The target is a bacterial peptidase C39 domain-containing protein.

Target sequence: MLAGVPFHPQEDHQCGPASLATVLNYLGDPVTPEDIAGAIFRPGLRGTVSLDLALYPRGRGFSTRFFRGSPADVAAAVDAGTPLLVMIDYGFSGVHLFHYMVVTGYDGEGVRVNSGRQREQRISWARFLSDWSGADNWALLVERKPGRTPSQEKGQTPGQKQDQGSR

Starting nanobody, numbered sequentially along the chain: EVQLVESGGRLVRTGGSLRLSCAASGSISGIYTYGWFRQAPGKEREVVALIPRFTDLSWHADFVKGRFTISRDNAKNTVYLQMNSLKPEDTAVYYCAARDRETGEIYWGQGTQVTVSS

A model of the two together, with the target as the first chain:
Amino acid sequence: MLAGVPFHPQEDHQCGPASLATVLNYLGDPVTPEDIAGAIFRPGLRGTVSLDLALYPRGRGFSTRFFRGSPADVAAAVDAGTPLLVMIDYGFSGVHLFHYMVVTGYDGEGVRVNSGRQREQRISWARFLSDWSGADNWALLVERKPGRTPSQEKGQTPGQKQDQGSR
Amino acid sequence: EVQLVESGGRLVRTGGSLRLSCAASGSISGIYTYGWFRQAPGKEREVVALIPRFTDLSWHADFVKGRFTISRDNAKNTVYLQMNSLKPEDTAVYYCAARDRETGEIYWGQGTQVTVSS
Repeated sequence: MLAGVPFHPQEDHQCGPASLATVLNYLGDPVTPEDIAGAIFRPGLRGTVSLDLALYPRGRGFSTRFFRGSPADVAAAVDAGTPLLVMIDYGFSGVHLFHYMVVTGYDGEGVRVNSGRQREQRISWARFLSDWSGADNWALLVERKPGRTPSQEKGQTPGQKQDQGSR
Repeated sequence: EVQLVESGGRLVRTGGSLRLSCAASGSISGIYTYGWFRQAPGKEREVVALIPRFTDLSWHADFVKGRFTISRDNAKNTVYLQMNSLKPEDTAVYYCAARDRETGEIYWGQGTQVTVSS
């Protein structure tokens, strides 16, 4: 169970940028959901592309890895002190209704998530895994790069070219 | 053990409006997403709109976009479909559906007939 995870309710923000801001704020970067949305929101999709969420933190001094996760990956992230950003699918009957949320804790019965207007909502493993499987168990792990601080420059966006060449 | 009961289907003129209701009862704690589906004679059942129970997300099929709106009232365990600018091709039996996220089961209502006259 992670303590002190920020909460960005989605009434005022898109779920992707709000979820990513939560993770970055927890890691010490005060970026806002609005800053992230301004950089990667796609109005034609009325949302964000999962790859853009995965790439955005790299321009701010973080490393990222996205993958097909498992319950063990949830446990490993939370136990290592890192919230896990996941995409779930609320759709059915061949229709997808993707939603991003942040896993902040787990136990033998399920996970605890920040999702939409709900802070630290409990979801059973069965329900979580079913919803997660609809999105191919998509997960994003964000970590501070060894020996580097979060971005020192205001207004920095994902993929911004700097003298590092990490882009 | 989940019961879905639709109501509100009737005959309406082209260009008219109609609101369908679906009351959910029984063991609904596992229900996470509601939907409206329709089936016209000789056609396969097709999804019209979906709404998660606990978020403000919704999805509408392209053929009803801008004309139909799904909504819900969780205090009444009721799902609605507001149907505007109705066309003869909207004539169908409309079904309420709900998906249990833990079991994967989909529950269906009995259907309510909507007929749009020329």

All structures and binding effects described here are computed, not measured.

## Candidate 1

Problem: In the binder's CDR2, L50 rests against target F92 and V95. What does L50I do?

Solution: It ranks worse than the parent, here the starting design, and yields no reliable pose. Branching closer to the backbone may fit this hydrophobic loop less well.

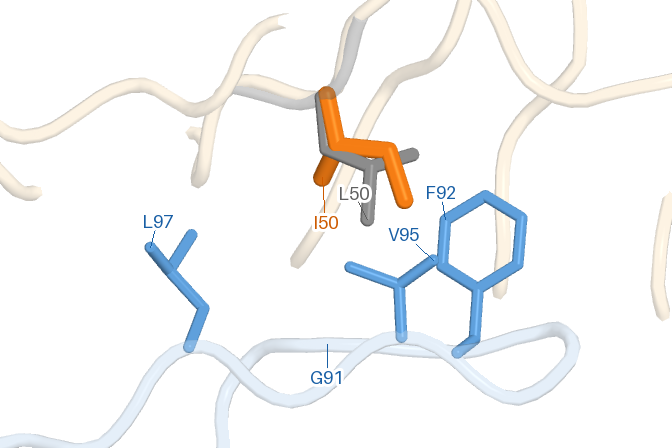
L50I laid onto the parent's pose, with the old side chain gray, the new one orange and target G91, F92, V95 and L97 blue. In every panel, a dashed line is a polar contact in that particular model; some don't hold up in repeat predictions, and the text doesn't count them.

## Candidate 2

Problem: E102, in CDR3, contacts A126 on a target helix. How does E102I fare?

Solution: Predicted binding is weaker, with no dependable pose. This site may be too exposed to water to suit isoleucine.

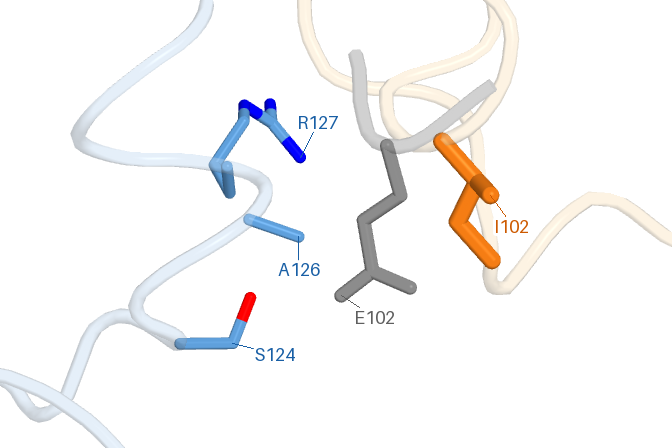
E102I beside target S124, A126 and R127.

## Candidate 3

Problem: CDR3 residue R99 lies against target F92 and hydrogen-bonds to the target's G91 backbone. What follows from R99I?

Solution: It ranks about level with the parent, which stays. Isoleucine keeps the F92 contact but loses the hydrogen bond, while binder Y32 gains one to target D131. The lost bond seems dispensable or compensated.

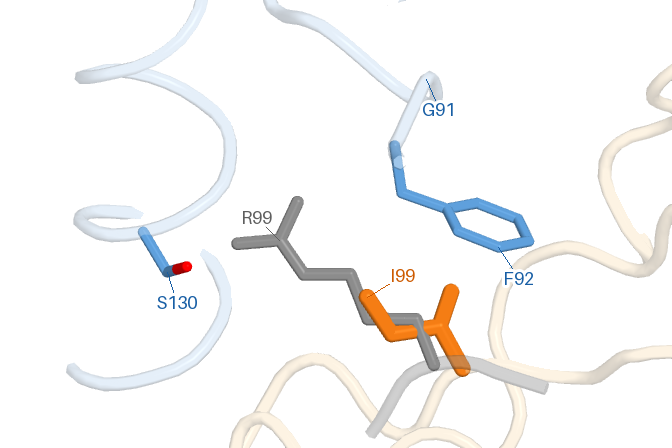
R99I with target G91, F92 and S130.

## Candidate 4

Problem: S58, in CDR2, only grazes target L97. Does S58M matter?

Solution: The ranking is essentially unchanged, and the swap is not kept. Methionine also just brushes L97, suggesting a peripheral position. Elsewhere, binder Y32 leaves target R127, while binder R101 nears that positive residue and loses hydrogen bonds to target D89 and G91.

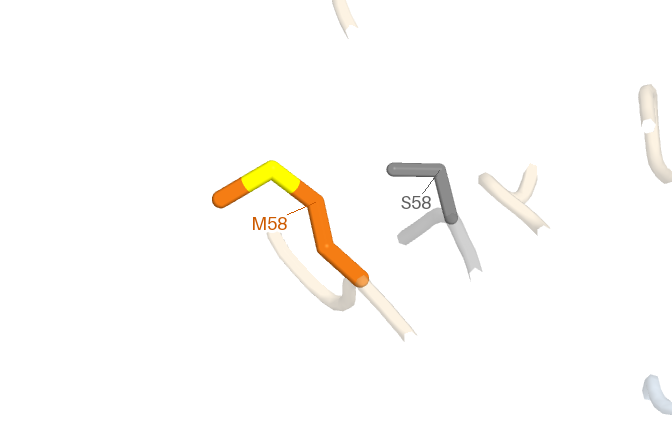
The binder's S58M swap.

## Candidate 5

Problem: In CDR1, Y32 leans on target R127 and G35 skims target F92; CDR3's R99 contacts target G91 and F92. How does Y32D/G35W/R99S rank?

Solution: It scores far below the parent and cannot be placed with confidence. Tryptophan may crowd F92, although the swaps' effects cannot be separated.

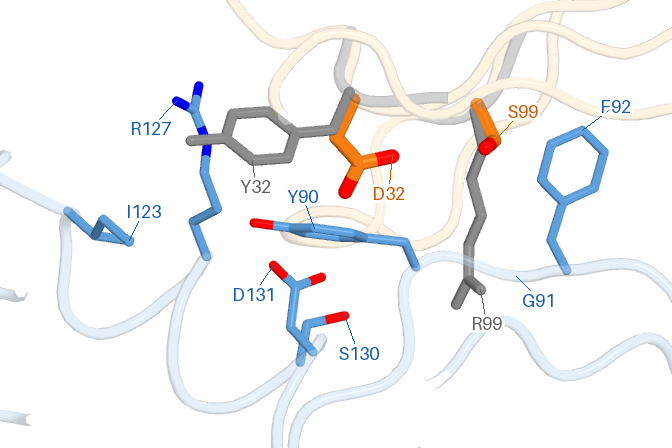
Y32D and R99S laid onto the parent's pose, near target G91, F92, R127 and D131.

## Candidate 6

Problem: Binder G35 makes only slight contact with target F92. What does G35E do alone?

Solution: It is computed to be highly unfavorable, and no credible pose emerges. Glycine probably leaves room for the target's ring, where glutamate would add both bulk and charge.

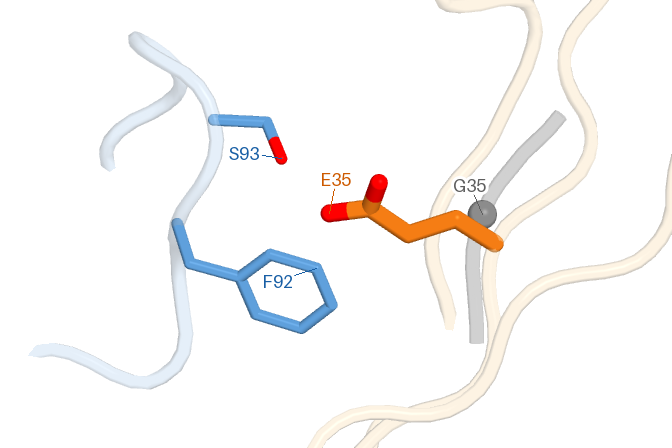
G35E next to target F92 and S93.

## Candidate 7

Problem: A97, at the base of CDR3, sits against target F92. What is the effect of A97F?

Solution: The swap is predicted to destabilize the complex greatly. There is no reliable pose, but the new ring plausibly competes for the space F92 occupies.

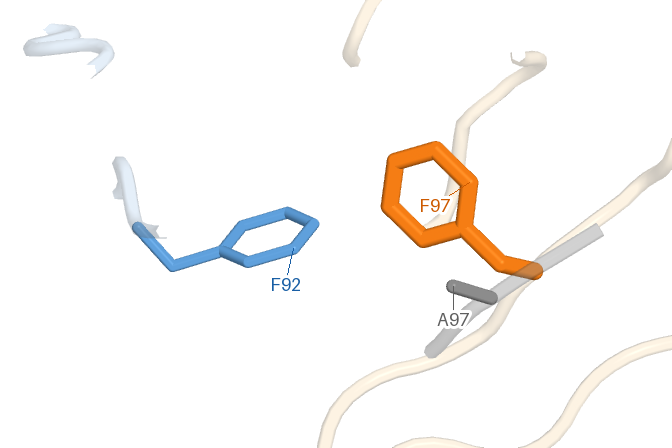
A97F and target F92.

## Candidate 8

Problem: CDR1's T33 contacts target F92 and hydrogen-bonds to the target's Y90 backbone. Its neighbor Y34 grazes F92, and CDR2's L57 meets target H99. How does T33R/Y34F/L57F fare?

Solution: It ranks far worse, with no trustworthy placement. Arginine may disrupt threonine's close fit to the target loop, but any of the swaps could be responsible.

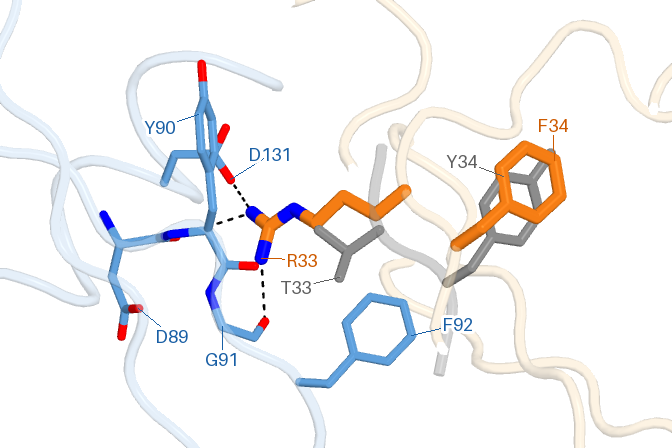
T33R and Y34F with target Y90, G91 and F92.

## Candidate 9

Problem: Binder Y34 has only marginal contact with target F92. What happens with Y34R?

Solution: The candidate scores below the parent, and its pose is uncertain. The contacts do not explain this; tyrosine may support the nanobody's own fold.

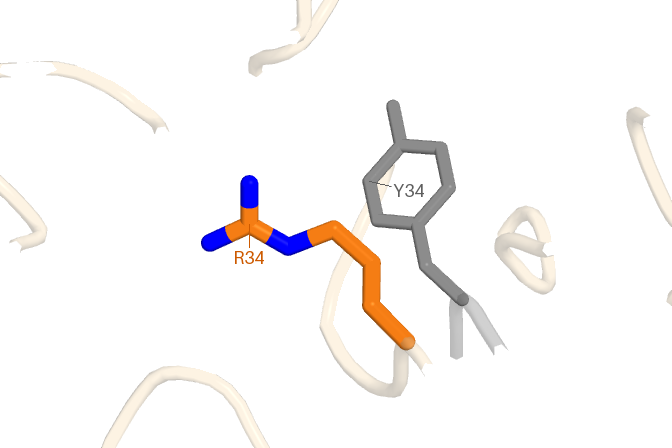
The binder's Y34R swap.

## Candidate 10

Problem: In CDR1, S29 has no consistent target contact, Y32 meets target R127 and G35 brushes target F92. What does S29G/Y32S/G35N do?

Solution: Predicted binding weakens, and no clear pose results. Crowding at binder position 35 is again possible, as is a more flexible CDR1.

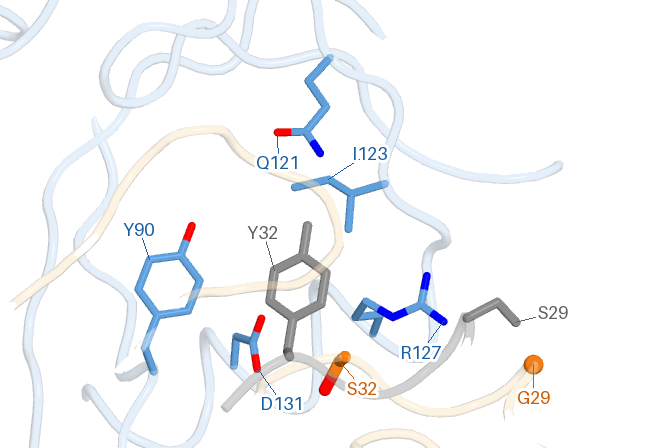
Y32S and S29G with target Y90, Q121 and R127.

## Candidate 11

Problem: Binder L50 lies against target F92 and V95. How does L50P compare with the parent?

Solution: It ranks much worse and lacks a dependable pose. Proline likely removes hydrophobic contact and distorts the backbone leading into the CDR2 loop.

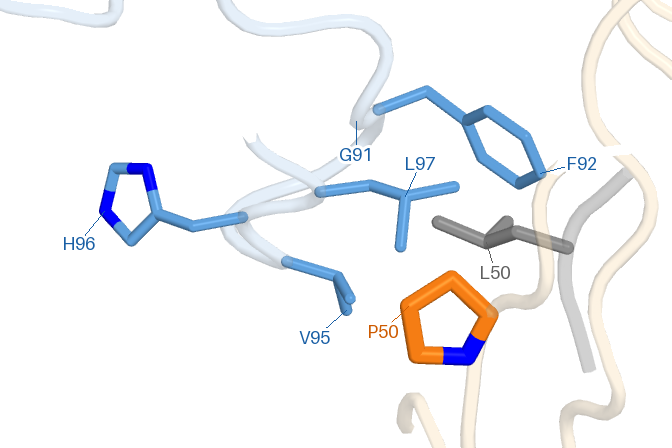
L50P near target F92, V95 and L97.

## Candidate 12

Problem: Binder Y34 skims target F92, binder A97 rests on that ring, and CDR2's D56 forms a salt bridge with target R117. What follows from Y34W/D56Q/A97F?

Solution: The combination is computed to be unfavorable, with no reliable placement. A97F is a likely contributor, given its effect alone. The penalty is milder here, for reasons the contacts cannot show.

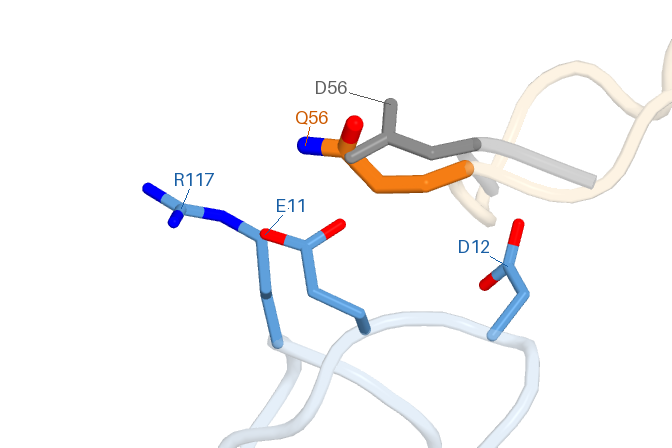
D56Q with target E11, D12 and R117.

## Candidate 13

Problem: P52, in CDR2, nestles against target Y90 and L97. What does P52A do?

Solution: It scores far above the parent and becomes the new parent. Alanine only grazes Y90 and L97, and binder T55 shifts from target Y90 to H99. Binder D56 loses its salt bridge to target R117, and binder R101 its backbone hydrogen bond to target S130. These changes do not explain the gain; perhaps alanine lets CDR2 settle differently.

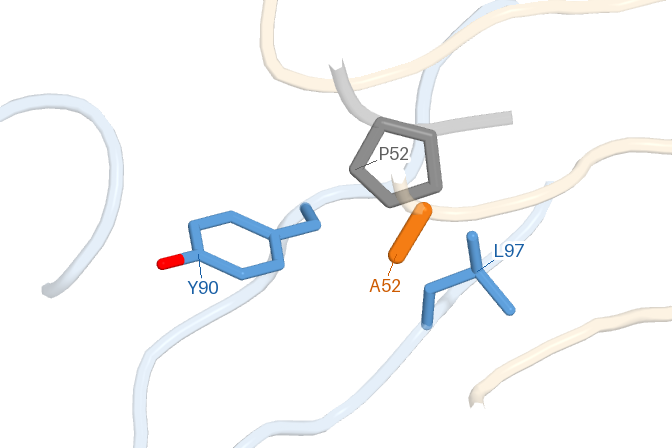
P52A beside target Y90 and L97.

## Candidate 14

Problem: In the new parent, D56 and S58 lightly touch target E11 and L97, respectively, while binder R99 contacts target G91 and F92. How does D56G/S58T/R99K fare?

Solution: It is predicted to destabilize the complex. In the binder, G56 has no steady partner, T58 brushes target H13 and L97, and A52 settles against target Y90. Binder K99 keeps F92 but loses the hydrogen bond to the G91 backbone. R99I loses that bond without a net cost, so a looser CDR2 may matter more.

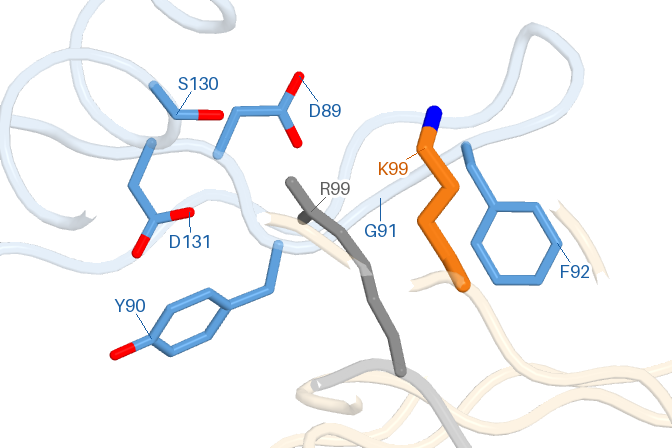
R99K with target G91, F92 and D131.

## Candidate 15

Problem: Binder A97 still contacts target F92. What is the effect of A97R?

Solution: Predicted binding is much weaker. Arginine touches F92 and hydrogen-bonds to target S93, and binder L57 gains contact with target L97. However, binder R99 and I106 both lose F92, and R99 loses its bond to target G91. Like phenylalanine, arginine seems too large for the pocket around F92.

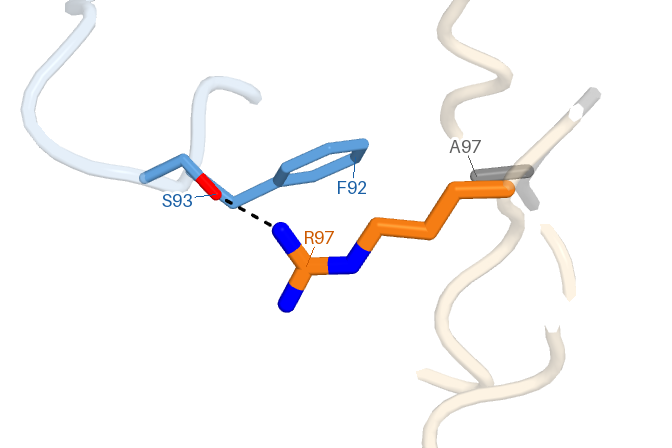
A97R next to target F92 and S93.

## Candidate 16

Problem: Binder Y32 now contacts target Y90 and hydrogen-bonds to target Q121, while binder A52 grazes target Y90 and L97. CDR3's R101 lies against target Y90 and the like-charged R127, and forms a salt bridge with target D131. How does Y32A/A52P/R101S rank?

Solution: It ranks better and becomes the parent. In the binder, A32 only skims Y90, P52 again rests on Y90 and L97, and S101 makes a backbone hydrogen bond to target S130.

Binder D56 regains its salt bridge with target R117, binder L57 gains a backbone hydrogen bond to target D12, and binder W59 reaches L97. Binder R99 loses its bond to target G91. Less repulsion near R127 and closer CDR2 contact may both help, but this candidate isolates no single swap.

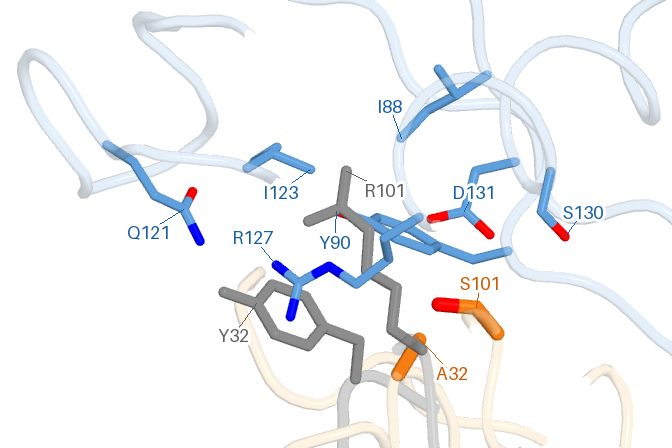
R101S and Y32A with target Y90, R127, S130 and D131.

## Candidate 17

Problem: Binder S101 makes a backbone hydrogen bond to target S130. What does S101R do in this parent?

Solution: It scores far below the parent, so serine stays. Arginine keeps the S130 bond, adds hydrogen bonds to the target's D89 and G91 backbones, and forms a salt bridge with target D131. Binder W59 loses target L97. The added contacts do not explain the result; burying a large charged group near target R127 may cost more than they return.

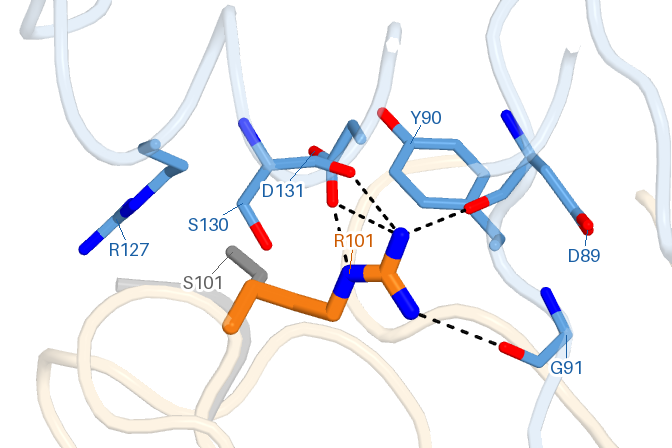
S101R with target D89, G91, R127, S130 and D131.

## What the target wants

The best design is candidate 16, which carries Y32A/R101S relative to the start and has proline restored at position 52. It ranks far better than the start, and its interface is predicted with moderate confidence.

Final sequence: EVQLVESGGRLVRTGGSLRLSCAASGSISGIATYGWFRQAPGKEREVVALIPRFTDLSWHADFVKGRFTISRDNAKNTVYLQMNSLKPEDTAVYYCAARDSETGEIYWGQGTQVTVSS

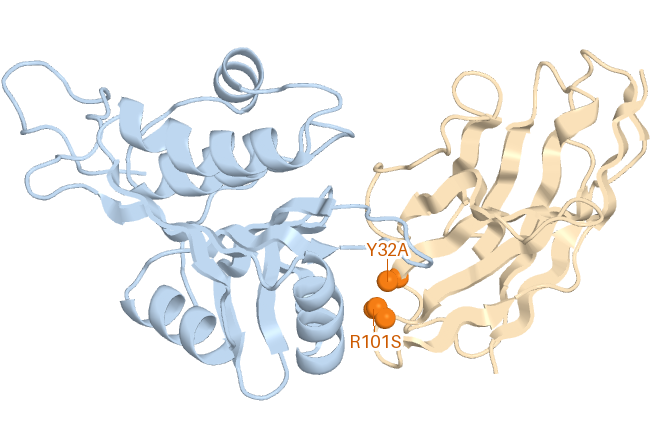
The final complex, with the target pale blue, the binder pale orange and the Y32A/R101S side chains as orange spheres.

The predictions favor a pocket for target F92, lined by binder T33, F37, L50, A97, R99 and I106. They prefer glycine at 35 and alanine at 97, apparently to leave room for the ring, and leucine over isoleucine or proline at 50. Position 99 tolerates isoleucine, while 34 does better with tyrosine than arginine.

Along the same target loop, Y90, V95 and L97 meet hydrophobic binder residues V47, L50, P52, L57 and W59, with binder D56 pairing with target R117 nearby. Proline at 52 is not an established preference, since alanine ranks far better in the only isolated comparison.

Facing the target helix, the predictions strongly favor serine over arginine at binder position 101, and prefer glutamate to isoleucine at 102. Alanine at 32 is compatible with the best design, though its own effect is unknown. Above all, they disfavor bulk or charge at binder positions 35 and 97, proline at 50 and arginine at 101, even where a swap adds hydrogen bonds.